# Tuning a minibinder against a Kaistella DUF3883 protein

An exposed β-strand poses a double problem for a binder. Its backbone needs hydrogen-bond partners in precise positions, while its side chains, some oily and some charged, each need suitable neighbors. The site studied here, on a DUF3883 domain-containing protein from Kaistella, combined such strands with nearby helices and loops. None of these binders was made or tested, and every structure and outcome was computed.

Target sequence, possibly one domain of the protein: MEKFVSWLGQNTKIKTPKSYAQGVEKFTERQNLSKIFEANSYQLNDLLNTFDENTIFEKNDKSHLKRFVESKGLDPNEYSIFDRKENEKKSKKTEKTAIKDITEHFTKEGYEVKNVETDNCGWDLEAIKGNENLLLEVKGLSGKFYTINLSENEYKKLKELDKKNQKNYRICIVTNCKSAKSKRVKLFLKYDGSEFLSDINTLIKKEEIISVRLRSDSSKKRLKN

Starting binder sequence: VSEEELEASEMPSRELLRRLDAAMDEERRTGSDAARRRRERALRMQANVVRNALRDGAGPAILAIPAASGLGIKVEIKPTKKWSLRIVN

The two are predicted to dock like this:
């Protein structure tokens, strides 16, 4: 908790950082998540991906949690539970930064880079050099890379390209897109038909996100004798 | 996933079932919206425990705890058609 309070004071204009931290604590108590302040970024990412229509958010819970997520180096825009309009604005800025970085990267390597975001083709950029044509999906993150999510449509497009034996698709990840201090890191993923391979030999785990719902009717509870 | 995280995930299910049992009894006695909301919250917390356990490789035994409770719990598991790509450290 104290680390989060300090982070809020250093990185935000929030006048009541202790109140924000207390808000996160109350949320965790209601959700039985008592170790959230001790959670690493993987644990927090996993938790955030489990929230769905069944998760109860009280007033300000999302605002408090959003700041806590940022304090752990995660991008709130990757999670559907946060404010859509504000997330869309921040996502556009982060995406623009990432596209610029990836365009510069491939241009330096001798590719002609086309922005095709508006062409509804299922990727953001095409990089062309001689007979080589790379199809680039760009993911910009405000913080560190720990997890990205693929939509159903993005995964469907990936599988379509794989069926056509098109091995020229890449996911290009750019980290720290909002940081003036942290070096932006690029990570490139290639799909081989069964798994994702990174350009730095990092193991990539692909998992389908599941939703679990429990229901009960108090009238159907077996009476205790 | 650390050993601490695994240990923390194993204990809450029974406590959440006790809370659910109490909330169902209160809702039956009072019919209040507050009691109903407590029951719904307990169910959602239990669902999170089940989902986290399934993600971490727990077998069918994790589903048996709520089903065997005598509380009339129905478990529904659905794919979200979303995928996570994660670095494994």
């Amino acid at each position: 908790m104290e680390k989060f309070v300090s982070w809020l004071g250093q990185n935000t204009k929030i006048k009541t950082p202790k109140s924000y931290a207390q808000g996160v604590e109350k949320f965790t108590e209601r959700q039985n998540l008592s170790k959230i302040f001790e959670a690493n970024s993987y644990q927090l990412n996993d938790l955030l991906n489990t929230f769905d229509e069944n998760t109860i958010f009280e007033k300000n819970d999302k605002s408090h949690l959003k700041r806590f997520v940022e304090s752990k180096g995660l991008d709130p825009n990757e999670y559907s539970i946060f404010d859509r309009k504000e997330n869309e604005k921040k996502s556009k800025k982060t995406e623009k930064t990432a596209i610029k970085d990836i365009t510069e990267h491939f241009t330096k390597e001798g590719y002609e880079v086309k922005n095709v975001e508006t062409d509804n083709c299922g990727w953001d950029l095409e990089a062309i050099k001689g007979n080589e044509n790379l199809l680039l999906e760009v993911k910009g993150l405000s913080g560190k890379f720990y997890t990205i999510n693929l939509s159903e449509n993005e995964y469907k497009k990936l599988k379509e390209l794989d069926k056509k034996n098109q091995k020229n698709y890449r996911i290009c990840i750019v980290t720290n897109c909002k940081s003036a201090k942290s070096k932006r890191v690029k990570l490139f993923l290639k799909y081989d038909g069964s798994e994702f391979l990174s350009d730095i030999n990092t193991l990539i785990k692909k998992e389908e996100i599941i939703s679990v719902r429990l229901r009960s009717d108090s009238s159907k509870k077996r009476l205790k004798n | 996933v650390s050993e601490e995280e695994l240990e923390a995930s194993e204990m809450p299910s029974r406590e959440l079932l006790r809370r659910l049992d109490a909330a169902m009894d209160e809702e039956r006695r009072t019919g209040s919206d507050a009691a109903r909301r407590r029951r719904e919250r307990a169910l959602r917390m239990q669902a999170n425990v089940v989902r986290n356990a399934l993600r971490d490789g727990a077998g069918p035994a994790i589903l048996a705890i709520p089903a065997a409770s005598g509380l009339g719990i129905k478990v529904e598991i659905k794919p979200t058609k979303k995928w996570s790509l994660r670095i494994v450290n």

The 89-residue binder met the target with its helices and two strands. Each mutant was built from, and compared with, the best design so far, called the parent.

## 1. D21G+K78R+P79E

Binder D21 formed salt bridges with target K221 and K224. In the binder's first strand, K78 paired its backbone with target S211, and P79 grazed target E208, I209 and I210.

By the model's reckoning, this mutant was a far weaker binder than the parent. It had no reliable placement on the target. Glycine may have destabilized its helix, or losing proline may have loosened the strand's end, but the effects could not be separated.

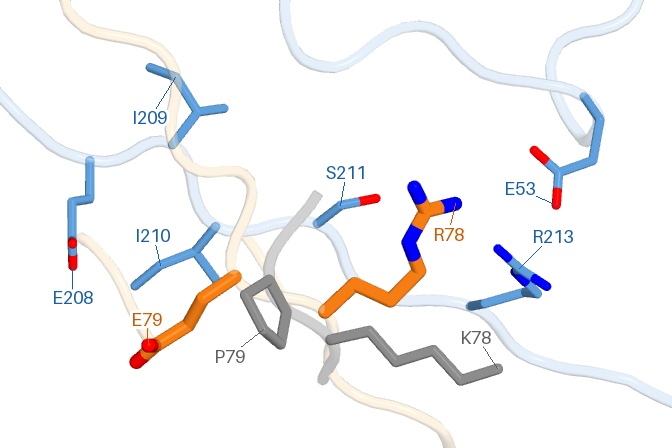
K78R and P79E near target E208 to S211, with old side chains gray, new ones orange and target residues blue. These views use one predicted model apiece and draw its polar contacts as dashes; a bond that most other predictions lack is treated as absent in the text.

## 2. L16S+W83Y+R86V

Binder L16 had no consistent target contact. In the second strand, W83 lay against target Y155 and K206 to E208, while R86 formed salt bridges with target D46 and E207.

With these mutations present, the binder's predicted hold loosened greatly, and its position became uncertain. Tyrosine offers less surface than tryptophan and valine cannot form salt bridges, so either loss could have contributed.

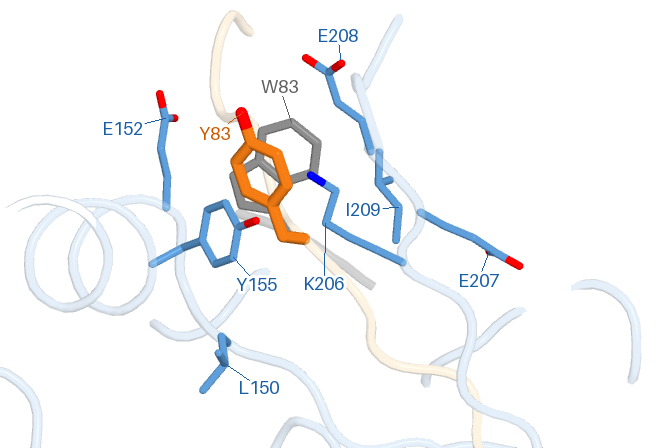
W83Y with target L150, Y155 and K206 to I209.

## 3. R39V+V75I

Binder R39, in the third helix, hydrogen-bonded to the backbone of target S216. V75, in the first strand, rested on target L214.

Here R39V+V75I sharply lowered predicted binding, leaving no dependable model of the complex. Valine could not supply arginine's side-chain hydrogen bond, and the larger isoleucine may have crowded target L214.

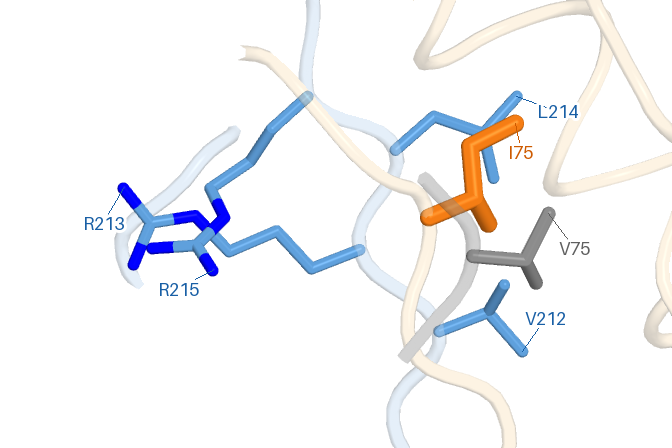
V75I, laid onto the parent's pose, with target V212 to R215.

## 4. L43F+S84T

Binder L43, in the third helix, covered target L214, R215 and S216. S84 paired its backbone with target E207 and touched target I209.

In this binder, L43F+S84T greatly reduced predicted binding. Both mutations added bulk at the interface, but with no trustworthy pose, the contacts could not explain the loss.

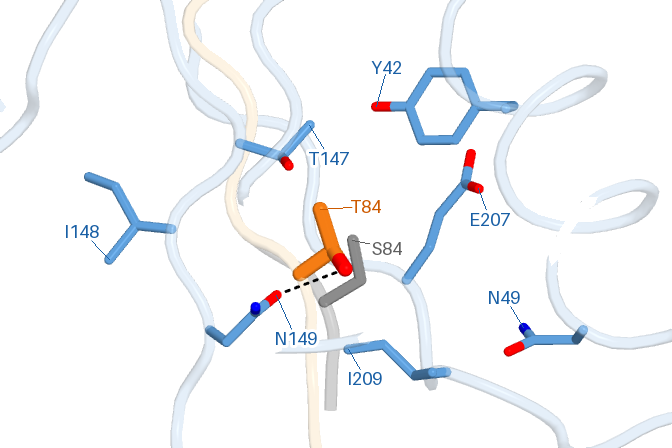
S84T with target T147 to N149, E207 and I209.

## 5. L54M+I87Y

Binder L54 leaned on target I210. I87, ending the second strand, sat against target F145 and T202 and paired its backbone with target Y146.

The model rated this mutant a far weaker binder than the parent and could not place it securely. Tyrosine's ring and hydroxyl may have fitted poorly where a compact aliphatic group had been, although the more flexible M54 could also have been responsible.

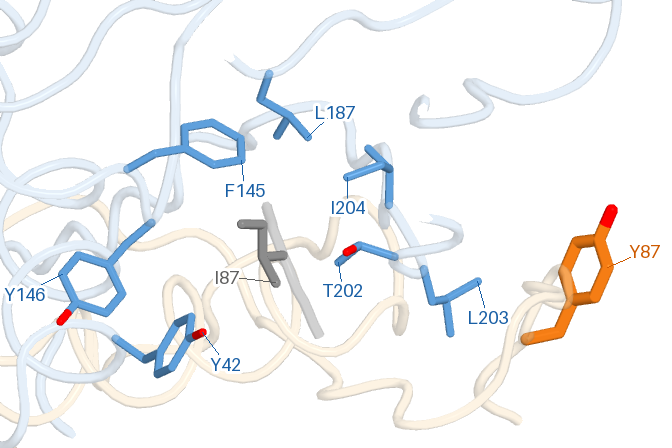
I87Y, laid onto the parent's pose, with target Y42, F145, Y146 and T202.

## 6. L43F+P66L+I77V

Binder L43 covered target L214 to S216, and P66, in the fourth helix, also touched target L214. I77, in the first strand, only skimmed target I210 to V212.

With all three present, the predicted hold tightened, and this mutant became the parent. F43 kept leucine's partners, V77 settled against target I210, and L66 had no lasting target contact. Elsewhere, binder P12, E15 and R19 reached target E29 or N32, while M24 and Q46 lost contacts.

Valine may have seated the strand better, or removing proline may have steadied the helix, but no mutation could be credited alone. Since F43 was tolerated here, S84T became the likelier problem in mutant 4.

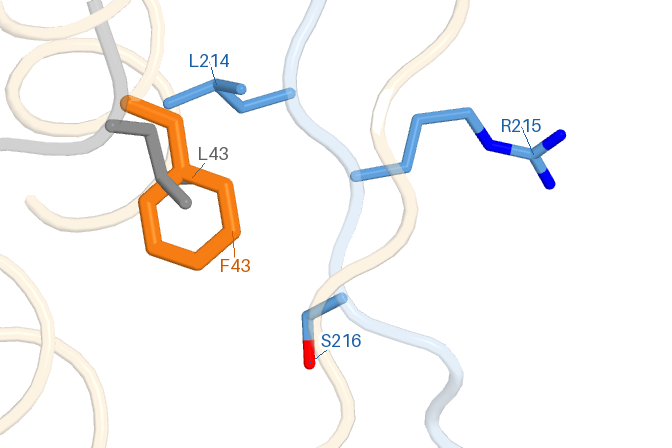
L43F with target L214, R215 and S216.

## 7. D25E+N48S

In the new parent, binder D25 formed a salt bridge with target R222. N48, in the third helix, hydrogen-bonded to target Q31 and touched target F51.

Here D25E+N48S raised predicted binding, and both mutations were carried forward. S48 hydrogen-bonded to target D52, while E25 had no regular partner. Binder A47 gained target L214, R51 gained target N49 and D52, and the recently acquired contacts with target E29 and N32 disappeared.

The shorter serine may have let the helix settle more favorably, though its effect was not isolated. The gain came despite a lost salt bridge, a reminder that exposed charge pairs can be worth little.

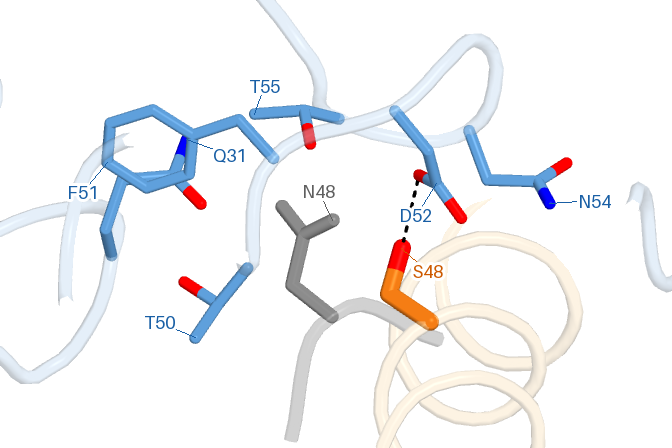
N48S with target Q31, F51 and D52.

## 8. K74P+S84L+I87L

Binder K74 and S84 paired their backbones with target R215 and E207, respectively. I87 nestled among target Y42, F145, Y146 and T202.

In this binder, the three mutations greatly reduced predicted binding, and no convincing pose emerged. Proline was a natural suspect, because it lacks a backbone NH and fits poorly within a paired strand. Leucine might also have crowded position 84.

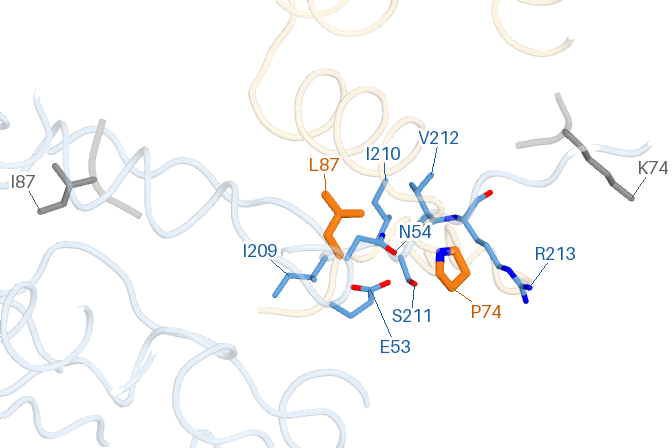
I87L and K74P, laid onto the parent's pose, with target E53, N54 and I209 to R213.

## 9. F43Y+R55H+E76A

Binder F43 covered target L214 to S216. R55, in the third helix, hydrogen-bonded to the backbone of target N49 and formed a salt bridge with target E207. E76 formed another with target R215.

By the model's reckoning, this mutant bound far more weakly than the parent. Y43 added a hydrogen bond to target S216, but H55 lost both of arginine's polar links, and A76 kept only its backbone pairing with target R213. These losses plausibly outweighed the new bond, since histidine is shorter than arginine and mostly uncharged.

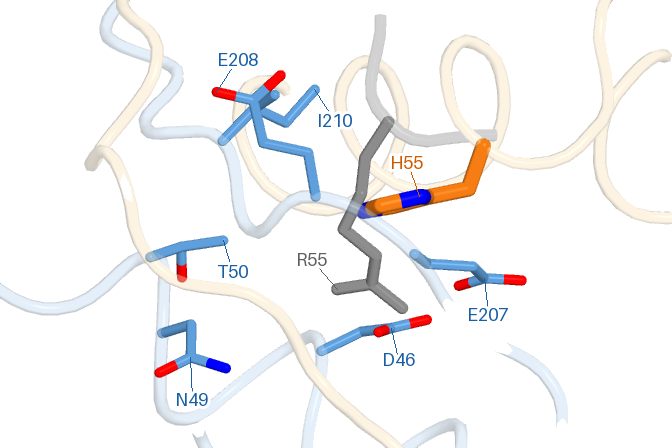
R55H with target D46, N49, T50 and E207.

## 10. Q46D+A47T+L54V

All three positions lay in the binder's third helix. Q46 brushed target L214, A47 fitted against target V212 and L214, and L54 met target I210.

With these mutations present, the predicted hold loosened markedly. D46 hydrogen-bonded to target N32, T47 added target R213, and V54 still reached target I210, but binder S48 and R51 lost their hydrogen bonds. Aspartate, threonine and valine all favor helices less than the residues they replaced, so the helix may have been weakened or displaced.

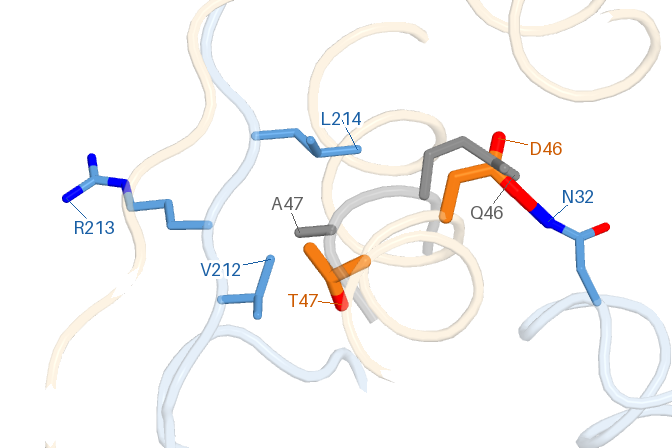
A47T and Q46D, with the parent laid onto the new pose, near target N32 and V212 to L214.

## 11. R55I+V77A+K78E

Binder R55 linked target N49 and E207, V77 touched target I210, and K78 paired its backbone with target S211.

Here the trio lowered predicted binding substantially. I55 lost the hydrogen bond and salt bridge, and A77 no longer reached target I210, whereas E78 preserved the backbone pairing. The loss of charge at 55 or of hydrophobic surface at 77 therefore seemed the likeliest cause.

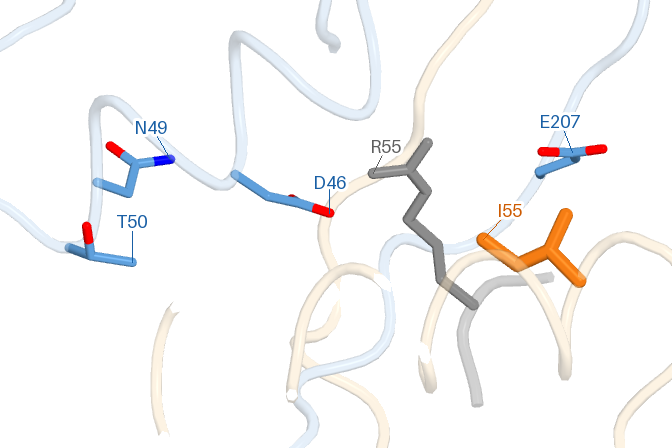
R55I with target D46, N49, T50 and E207.

## 12. G31Q+W83D+L85I

Binder G31 sat in a loop without a regular target partner. W83 lay among target L150, Y155, L158, K206 and E208, and L85 contacted target I148, F196 and K206.

In this binder, these mutations severely reduced predicted binding and left the pose unresolved. Aspartate put a small, charged group where a large ring had covered hydrophobic surface, probably at a cost, though the other mutations may have contributed.

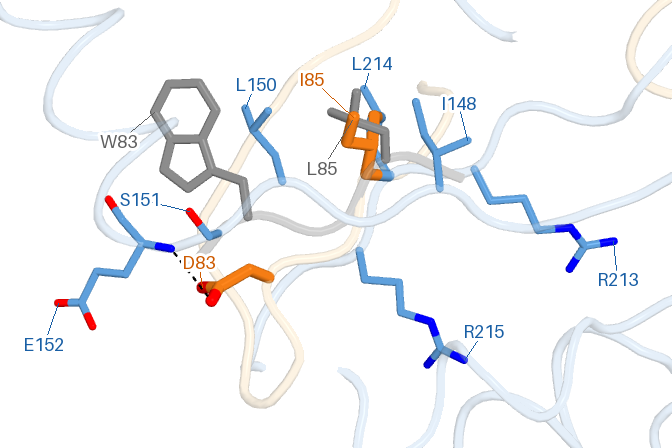
L85I and W83D with target I148, L150 to E152 and R213 to R215.

## 13. K74P+T80S

Binder K74 paired with the backbone of target R215. T80, in the loop between the binder's strands, hydrogen-bonded to the backbone of target I209 and touched target I209 to S211.

The model judged this mutant a far weaker binder than the parent and found no settled pose. Serine retained a hydroxyl but lacked threonine's methyl group. Proline's disruption of strand pairing again seemed the more likely cause.

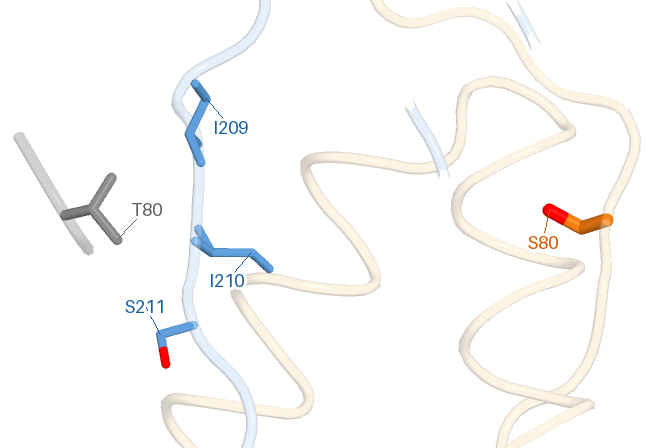
T80S, laid onto the parent's pose, with target I209, I210 and S211.

## 14. K74P+I87L

Binder K74 supplied backbone pairing to target R215, and I87 sat among target Y42, F145, Y146 and T202.

With K74P+I87L present, the predicted hold loosened drastically, and the binder had no credible placement. Restoring S84 had thus not rescued mutant 8, and proline at 74 was the feature both shared with mutant 13.

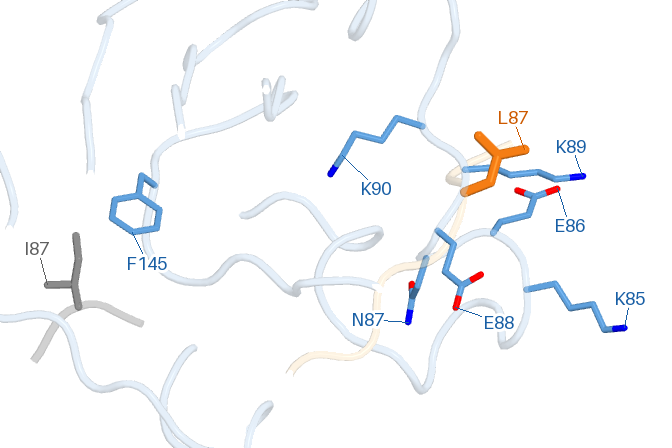
I87L, laid onto the parent's pose, with target K85 to K90 and F145.

## 15. A47S+L85A

Binder A47 faced target V212 and L214, while L85 lay against target I148, F196 and K206.

Here A47S+L85A steeply lowered predicted binding, and the complex could not be modelled with confidence. Serine brought a hydroxyl to an oily patch, and alanine probably left a cavity where leucine had been. Either could have weakened hydrophobic packing.

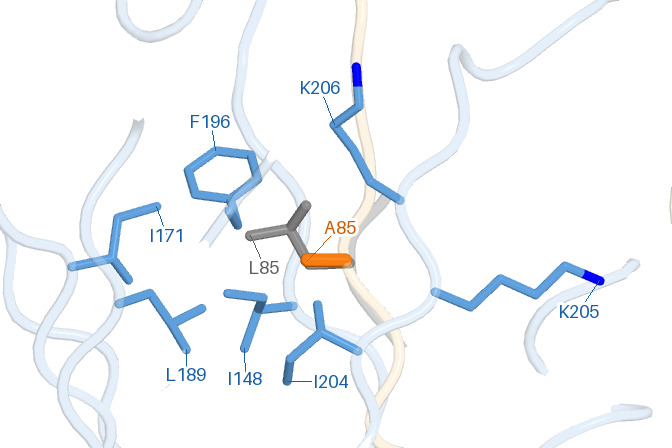
L85A with target I148, L189, F196, I204 and K206.

## 16. R51I+N52Q+I87F

Binder R51 hydrogen-bonded to the backbone of target N49 and touched target D52, I210 and V212. Binder N52 hydrogen-bonded to the backbone of target T50, and I87 paired with target Y146.

In this binder, the combination greatly reduced predicted binding. I51 kept only target V212, and Q52 merely grazed target D46. F87 reached target I173, L189 and I204 but lost the pairing with Y146. The added hydrophobic contact apparently could not offset the lost hydrogen bonds.

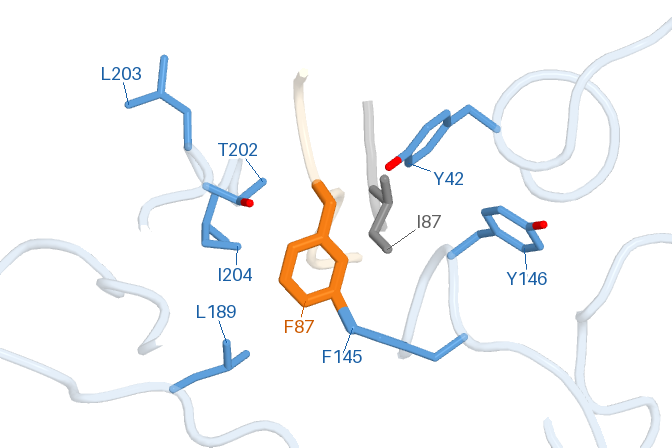
I87F with target Y42, F145, Y146, L189 and I204.

## 17. R28E+R55K+K78E

Binder R28 sat near the like-charged target R222. R55 linked target N49 and E207, and K78 paired with target S211.

By the model's reckoning, this mutant was about as good a binder as the parent, which was retained. K55 kept both polar links, E78 kept the backbone pairing, and E28 only brushed target K221. Unlike histidine or isoleucine, lysine offered the reach and positive charge that position 55 appeared to need. Removing the repulsion at 28 brought no evident net gain.

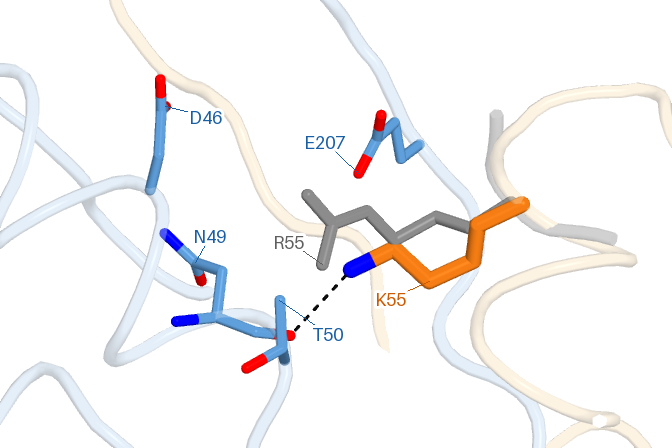
R55K with target D46, N49, T50 and E207.

## 18. F43L+I87L

Binder F43 covered target L214 to S216, and I87 contacted target Y42, F145, Y146 and T202.

With F43L+I87L present, predicted binding held about steady, and the parent was kept. Both leucines preserved the contacts of the residues they replaced. Barring compensation between them, this pointed to K74P as the problem in mutants 8 and 14, and suggested that the gain in mutant 6 owed more to P66L or I77V than to L43F.

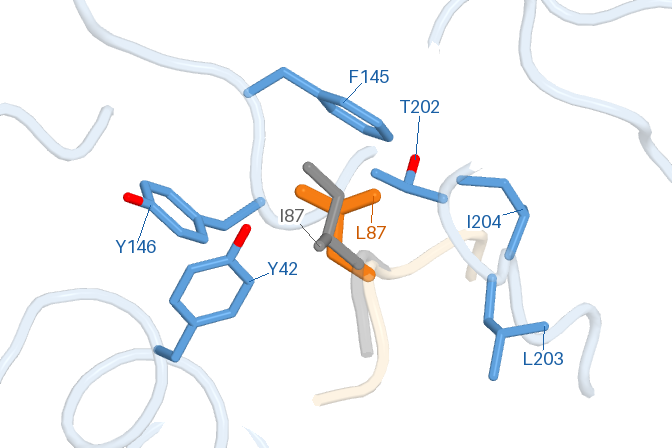
I87L with target Y42, F145, Y146 and T202.

## The resulting design

The best design was mutant 7, carrying D25E+L43F+N48S+P66L+I77V. It was predicted to bind far better than the starting binder, with a confidently modelled interface.

Final binder sequence: VSEEELEASEMPSRELLRRLDAAMEEERRTGSDAARRRRERAFRMQASVVRNALRDGAGPAILAILAASGLGIKVEVKPTKKWSLRIVN

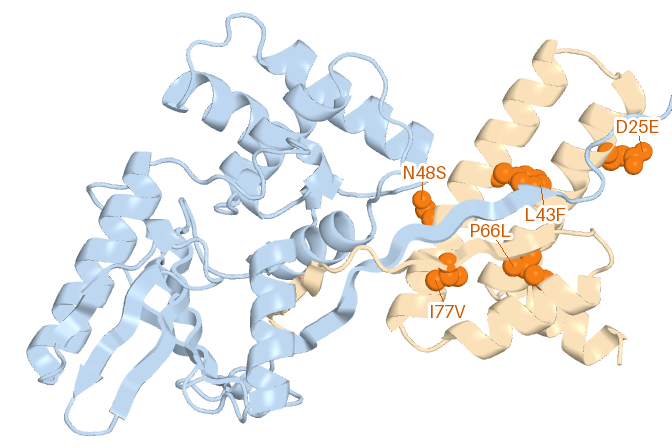
The final complex, with the target pale blue, the binder pale orange and side chains that differ from the start as orange spheres.

## What this target wants

Because mutations came in groups, these preferences were inferences. The predictions favored uninterrupted backbone pairing, with binder residues 74 to 88 running along target R215 to L203 and the second strand also pairing with target Y146, I148 and L150. On that strand they favored tryptophan at 83, a small serine at 84, leucine at 85, arginine at 86 toward target D46 and E207, and isoleucine or leucine at 87.

Over target I210, V212 and L214, they favored a close hydrophobic fit from phenylalanine or leucine at binder position 43, alanine at 47, leucine at 54, and valine at 75 and 77. Beside this patch, the preferred polar residues were S48, R51 and N52, facing target N49 to D52, and arginine or lysine at 55, reaching target E207. Position 78, which paired through its backbone, accepted either charge.

The predictions argued against proline at binder position 74. More tentatively, they disfavored shrinking the side chains at 77, 83 or 85, placing hydroxyls at 47 or aromatic rings at 87, and removing the long, positively charged side chains at 51 or 55.